A binder for this site on the catalytic subunit of a bacterial molybdopterin synthase faces a mixed surface. Aromatic rings, leucines and prolines offer nonpolar packing, but charged side chains lie among them, and covering a charge without supplying a partner is costly. All structures and binding outcomes described here were computed, not measured.

Target sequence: MSMRVDQGPLVTADIIAPLDNDRCGALLVFEGRVRNHNEGRDVLGLEYEVYVPLAVKEGQVIIDEARQRWPVGGIACVHASGKLDIGDIAVVVAVASAHRDAGFAACRYVIDEIKARLPIWKRERYASGETEWVNCQKPVRG

Starting binder, a 64-residue minibinder: DEEEEDDEENEVLMRRAIMLLKLFERHFGEPDEEMIELVKELMSKKDYKKLIKELKKRADEKMR

The binder met the target through its first and third helices. Each step made replacements in the incumbent, the best design up to that point.

## Step 1: Val12His + Met19Leu + Met35Leu

In the binder's first helix, Met19 packed on target Pro119, while Val12 had no steady target contact; neither did Met35 in the second helix. Carrying these replacements, the binder was predicted to bind better, and it became the incumbent. His12 lay against target Trp121 and Trp133, Leu19 kept Pro119 and added Gln137, and Leu35 stayed out of contact. Broader packing plausibly helped, though no single replacement could be credited.

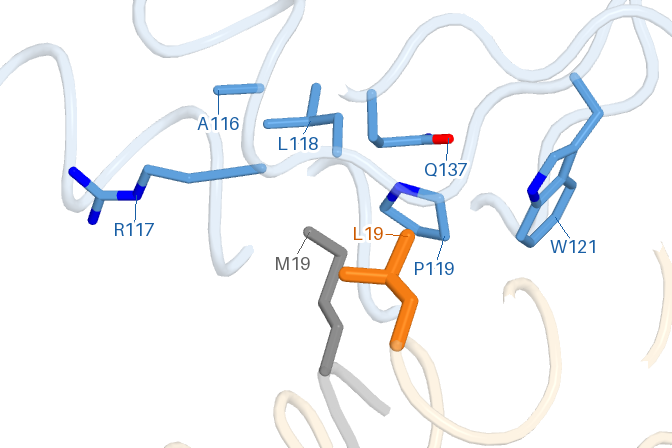
Met19Leu near target Pro119 and Gln137, with the old side chain gray, the new one orange and target residues blue. The close-ups each come from a single predicted structure, whose polar contacts are dashed; the discussion ignores those that don't recur across predictions.

## Step 2: Leu23His

Leu23, in the first helix, packed on target Leu54, Glu58 and Pro119. With histidine there, predicted binding deteriorated sharply, and the incumbent stayed. The variant had no reliable docked position. A polar ring probably suited this largely nonpolar patch poorly.

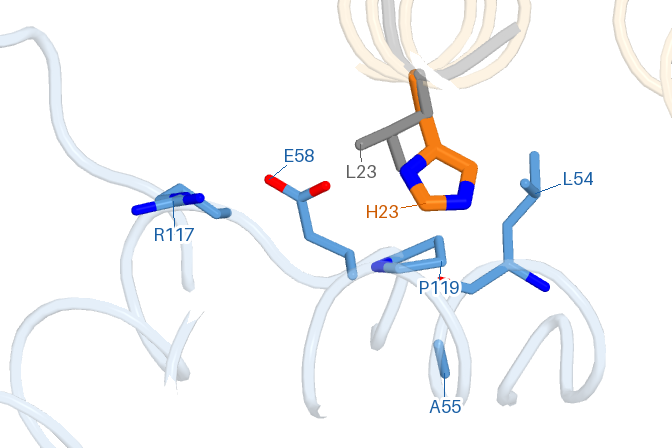
Leu23His, overlaid on the earlier pose, near target Leu54, Glu58 and Pro119.

## Step 3: Phe24Trp

Phe24, in the first helix, only grazed target Leu54. The variant's predicted affinity stayed about level, so it was not adopted. Trp24 found no steady partner, suggesting that the larger ring added no useful surface. Elsewhere, binder Leu20 left target Tyr51, and binder Glu8 approached the like-charged target Glu132.

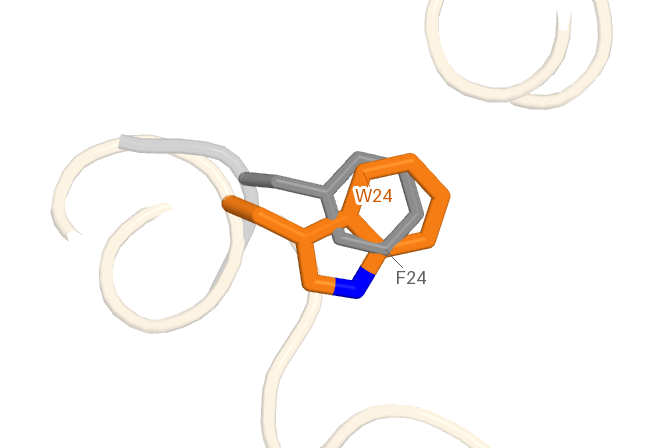
Phe24Trp, with no target residue close enough to draw.

## Step 4: Glu8Ala + Leu19His + Lys22Ala

Of these first-helix residues, only Leu19 held steady contacts, with target Pro119 and Gln137. The variant showed a loss in computed affinity and was dropped. His19 hydrogen-bonded to the backbone of target Arg117 and packed on Arg117 and Gln137, but left Pro119. Ala22 reached target Val140, and Ala8 remained unpartnered. Binder Leu23 lost target Leu54 and binder Met63 lost target Lys57, which may have outweighed the gains.

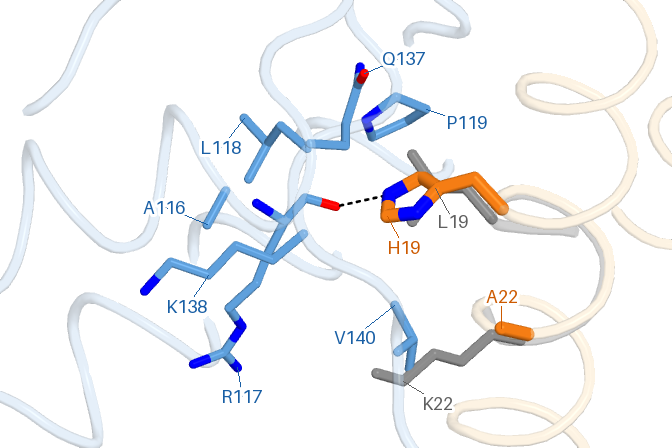
Leu19His + Lys22Ala near target Arg117, Pro119, Gln137 and Val140.

## Step 5: His12Tyr + Met63Arg

His12 rested on target Trp121 and Trp133; Met63, in the third helix, rested on Pro53 and Lys57. The variant was predicted to bind far more loosely and was discarded. No dependable complex emerged. Arginine might have been repelled by target Lys57, or tyrosine might have crowded the tryptophans, but the two effects could not be separated.

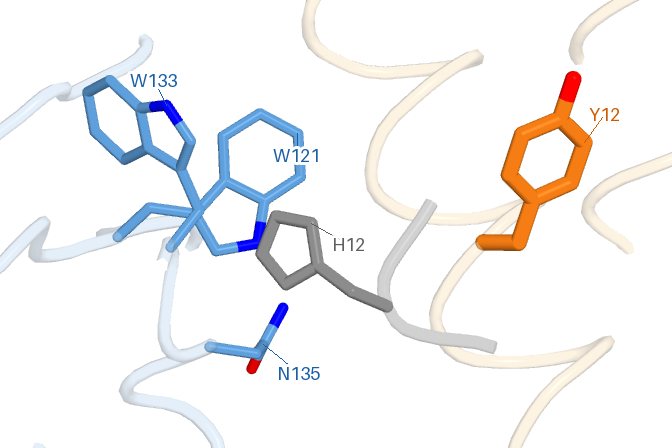
His12Tyr near target Trp121, Trp133 and Asn135.

## Step 6: Leu23Asn

This step returned to Leu23 and its contacts with target Leu54, Glu58 and Pro119. Modelled binding was far worse than the incumbent's, which was retained. Again the binder could not be placed with confidence. Asparagine is close to leucine in size but polar, so this result and the histidine one together suggested a need for hydrocarbon here.

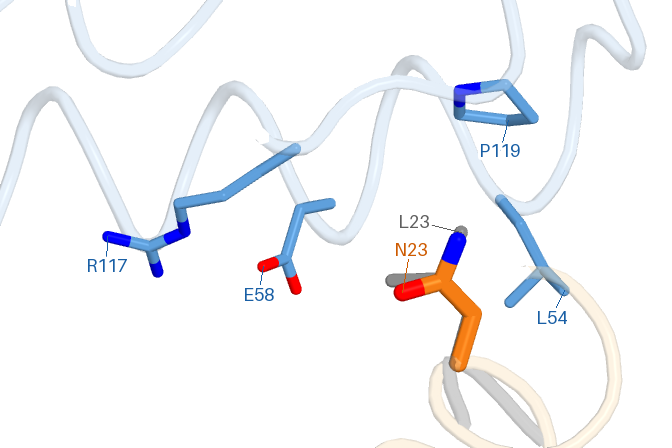
Leu23Asn, superimposed on the earlier pose, near target Leu54, Glu58 and Pro119.

## Step 7: Arg26Met + Asp60Glu

First-helix Arg26 packed on and formed a salt bridge with target Glu58, although it also lay near the like-charged Arg117. Third-helix Asp60 packed on and hydrogen-bonded to target Tyr51. With both replaced, predicted binding was severely impaired, and the incumbent stood. The binding geometry was uncertain. Methionine cannot form the salt bridge, and glutamate's extra carbon may have misplaced the carboxylate; either could have mattered.

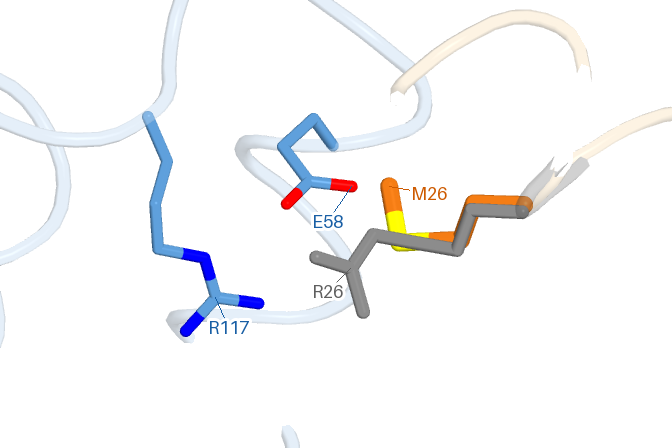
Arg26Met, laid onto the earlier pose, near target Glu58 and Arg117.

## Step 8: Met63Pro

Met63 lay against target Pro53 and Lys57, near the binder's C-terminus. Computed binding fell steeply with proline, and the change was rejected. No trustworthy arrangement was found. Proline lacks both methionine's reach and a backbone amide hydrogen, so it may have removed packing while distorting the helix end.

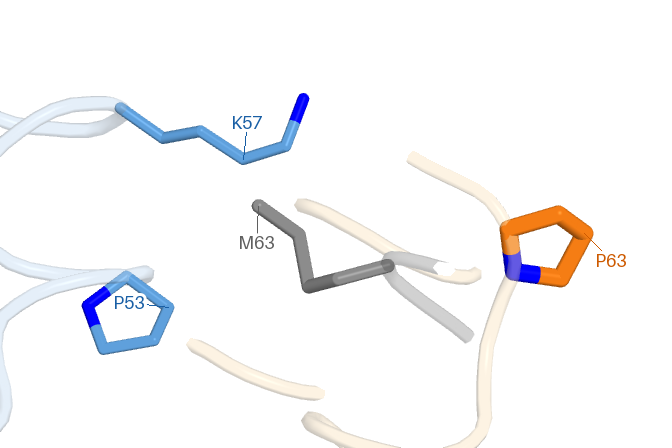
Met63Pro, overlaid on the earlier pose, near target Pro53 and Lys57.

## Step 9: Phe28Leu

Phe28, in the first helix, packed on target Leu54 and Lys57. The variant's predicted affinity rose, making it the new incumbent. Leu28 touched only Leu54, while binder Met63 gained contact with target Tyr51. The smaller side chain may have let the helices settle more comfortably against the target.

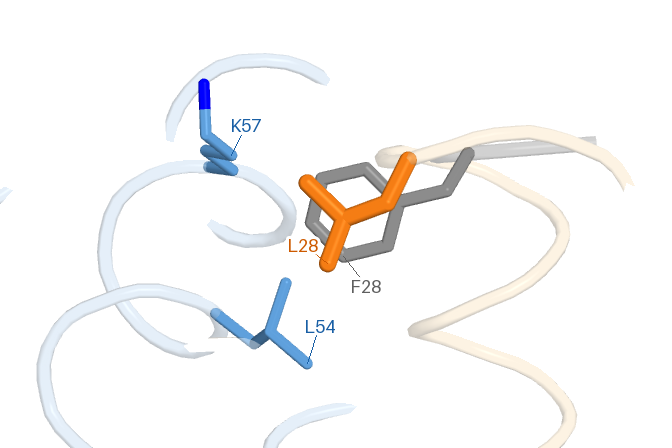
Phe28Leu near target Leu54 and Lys57.

## Step 10: Glu9Lys

Glu9, early in the first helix, just brushed target Trp133. Reversing its charge brought essentially no change in computed affinity, and the incumbent was kept. Lys9 had no steady partner, as would fit a position facing mostly solvent.

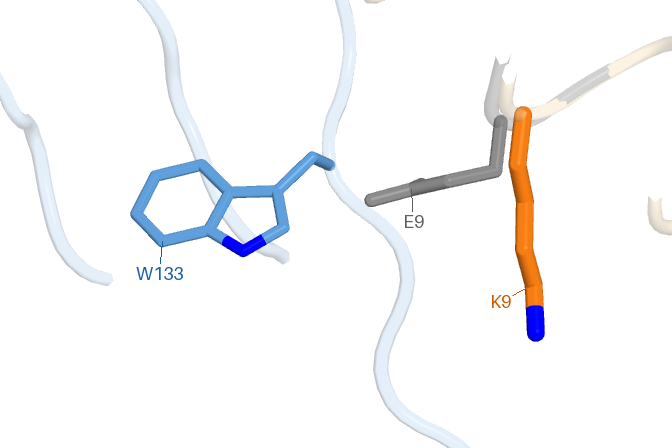
Glu9Lys near target Trp133.

## Step 11: Arg16Asn

Arg16, in the first helix, formed a salt bridge with target Glu49 and packed on Trp121. The variant was expected to bind much more loosely and was set aside. Asn16 still touched Trp121, but the salt bridge was gone. The short, neutral amide probably could not replace arginine's combination of reach and charge.

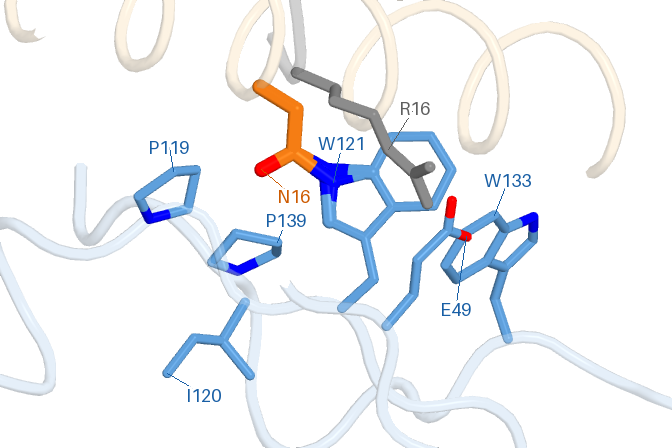
Arg16Asn near target Glu49 and Trp121.

## Step 12: Leu13Tyr + Lys56Met

First-helix Leu13 had no steady contact. Third-helix Lys56 formed a salt bridge with target Glu49, packed on Tyr51 and shared a backbone hydrogen bond with it. Modelled binding was better, and this variant became the incumbent. Tyr13 grazed target Trp133, while Met56 kept both Tyr51 interactions without the salt bridge. That bridge was perhaps dispensable because binder Arg16 already paired with Glu49. Which replacement supplied the gain remained unknown.

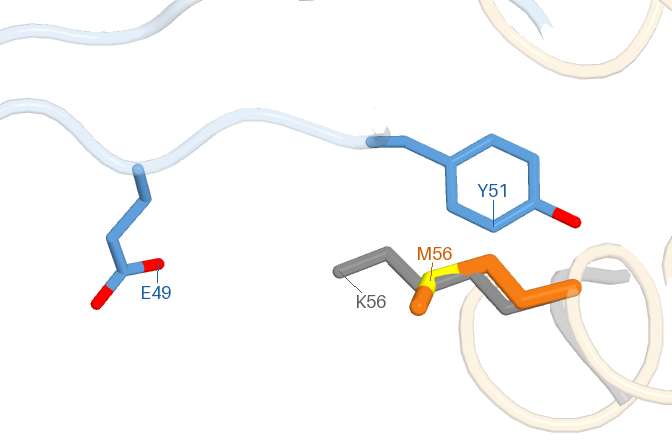
Lys56Met near target Glu49 and Tyr51.

## Step 13: Asp47Leu + Lys57Arg

Neither Asp47, in a binder loop, nor the binder's own Lys57, in the third helix, steadily touched the target. With these replacements, predicted binding was greatly impaired, so the incumbent remained. The new side chains also stayed out of contact. Binder Leu20 and Leu28 gained target Pro119 and Lys57, respectively, but binder Ala59 and Asp60 lost their packing on target Tyr51, along with an Asp60 hydrogen bond. An indirect shift of the third helix seemed likely.

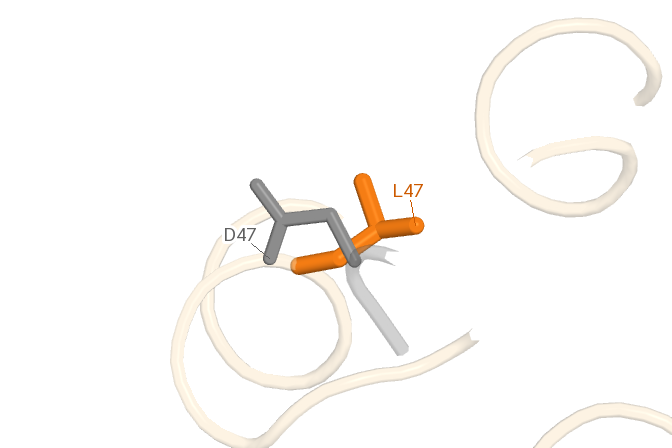
Asp47Leu, with the old binder laid onto the new pose and no target residue near enough to draw.

## Step 14: Lys22His + Phe24Tyr + Met63Leu

Lys22 had no steady partner, Phe24 skimmed target Leu54, and Met63 now packed on target Pro53, Leu54 and Lys57. Computed binding held roughly steady, and nothing was carried forward. His22 reached target Val140, Tyr24 still skimmed Leu54, and Leu63 kept Pro53 and Lys57. Leucine apparently preserved most of methionine's nonpolar role, though small effects could have cancelled.

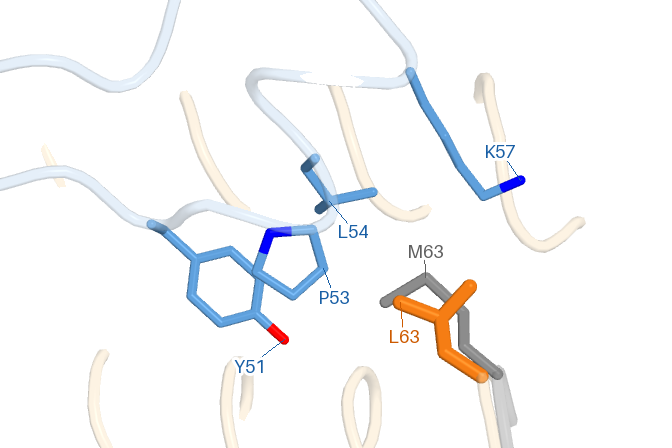
Met63Leu near target Pro53, Leu54 and Lys57.

## Step 15: Leu19His + Lys22Ala + Glu30Pro

Leu19 packed on target Pro119 and Gln137, whereas Lys22 and the loop residue Glu30 lacked steady contacts. Predicted affinity stayed about level with that of the incumbent, which was retained. His19 and Ala22 repeated their step 4 contacts, binder Leu23 again lost target Leu54, and Pro30 found no partner. Both the third replacement and the incumbent differed from step 4, so the earlier loss could not be pinned on His19 and Ala22.

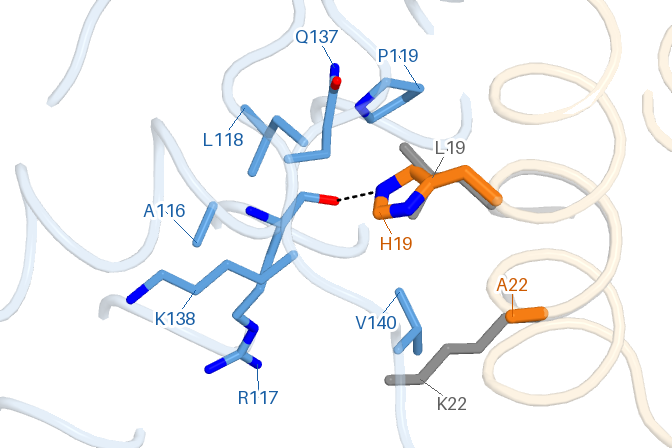
Leu19His + Lys22Ala beside target Arg117, Pro119, Gln137 and Val140.

## Step 16: Phe24Tyr + Asp47Leu

Phe24 lay at the fringe of target Leu54, and Asp47 made no steady contact. The variant suffered a large loss in computed affinity and was dropped. The new side chains were similarly detached, yet binder Ala59 and Asp60 lost the same interactions with target Tyr51 as in step 13. Asp47Leu was common to both steps, and Tyr24 had been tolerated in step 14, so suspicion fell on the loop. Aspartate often caps a helix, and here it may have helped position the third.

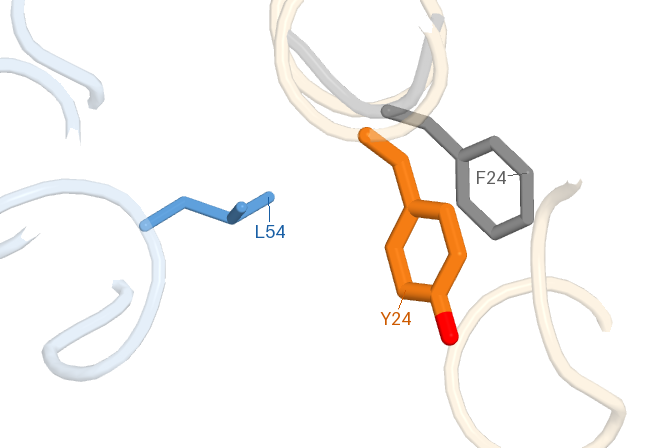
Phe24Tyr near target Leu54.

## Step 17: Arg16His + Leu23Lys

Arg16 paired with target Glu49 and lay on Trp121; Leu23 packed on target Leu54, Glu58 and Pro119. The variant was predicted to bind far more loosely, leaving the incumbent in place. It had no well-defined binding mode. Histidine is shorter than arginine and mostly neutral, and lysine brought charge into a largely nonpolar patch, so both were plausible causes.

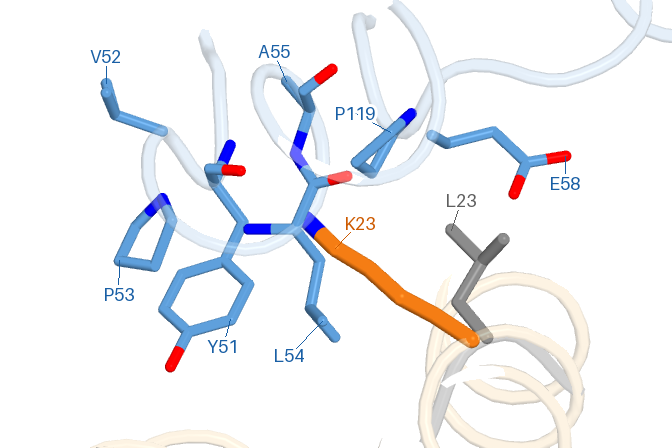
Leu23Lys, superimposed on the earlier pose, near target Leu54, Glu58 and Pro119.

## Step 18: Leu19Gln + Leu20Tyr

These first-helix leucines covered target Pro119 and Gln137 (Leu19) and Tyr51 and Trp121 (Leu20). Modelled binding was much worse, and the variant was not kept. Gln19 hydrogen-bonded to target Gln137 and the backbones of Arg117 and Leu118, and packed on Pro119 and Trp121. Tyr20 kept Tyr51 but traded Trp121 for Leu54, and binder Asp60 stopped packing on Tyr51. The bulkier ring may have disturbed that region, or the new hydrogen bonds may not have repaid the cost of shedding water.

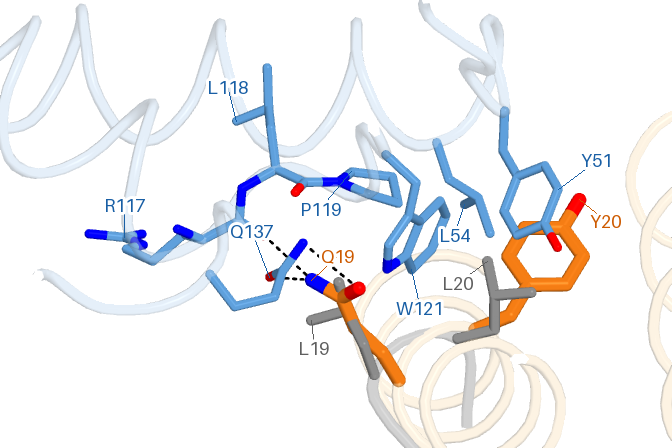
Leu19Gln + Leu20Tyr near target Tyr51, Leu54, Pro119, Trp121 and Gln137.

## What the target wants from a binder

The best design came from step 12 and carried Val12His + Leu13Tyr + Met19Leu + Phe28Leu + Met35Leu + Lys56Met. It had a confidently modelled interface and was predicted to bind far better than the starting binder.

Final binder: DEEEEDDEENEHYMRRAILLLKLFERHLGEPDEELIELVKELMSKKDYKKLIKELMKRADEKMR

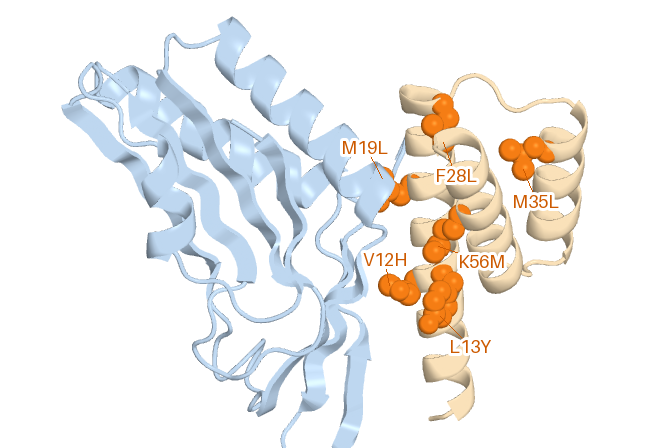
The whole final complex, with the target pale blue, the binder pale orange and side chains that differ from the start as orange spheres.

The predictions favored a nonpolar center along the binder's first helix. Leu23, against target Leu54 and Pro119, was the clearest case, with Leu19 and Leu20 extending the packing to Tyr51 and Trp121. At the edges, His12 covered the target's two tryptophans, and leucine was preferred to phenylalanine at position 28. Long, positive Arg16 suited target Glu49. Arg26 and His27 partnered target Glu58, although neither was tested alone.

On the third helix, the favored design gathered Met56, Ala59 and Asp60 around target Tyr51, with a nonpolar residue at position 63, methionine or apparently leucine, against target Pro53 and Lys57. Binder positions 9 and 24 offered little with the replacements tried. The predictions argued against polar residues at 23, a short neutral side chain at 16, proline at 63 and probably leucine in place of loop Asp47. Extra hydrogen bonds from position 19 came with no predicted gain, and variants that loosened Asp60's hold on target Tyr51 were expected to bind much more weakly.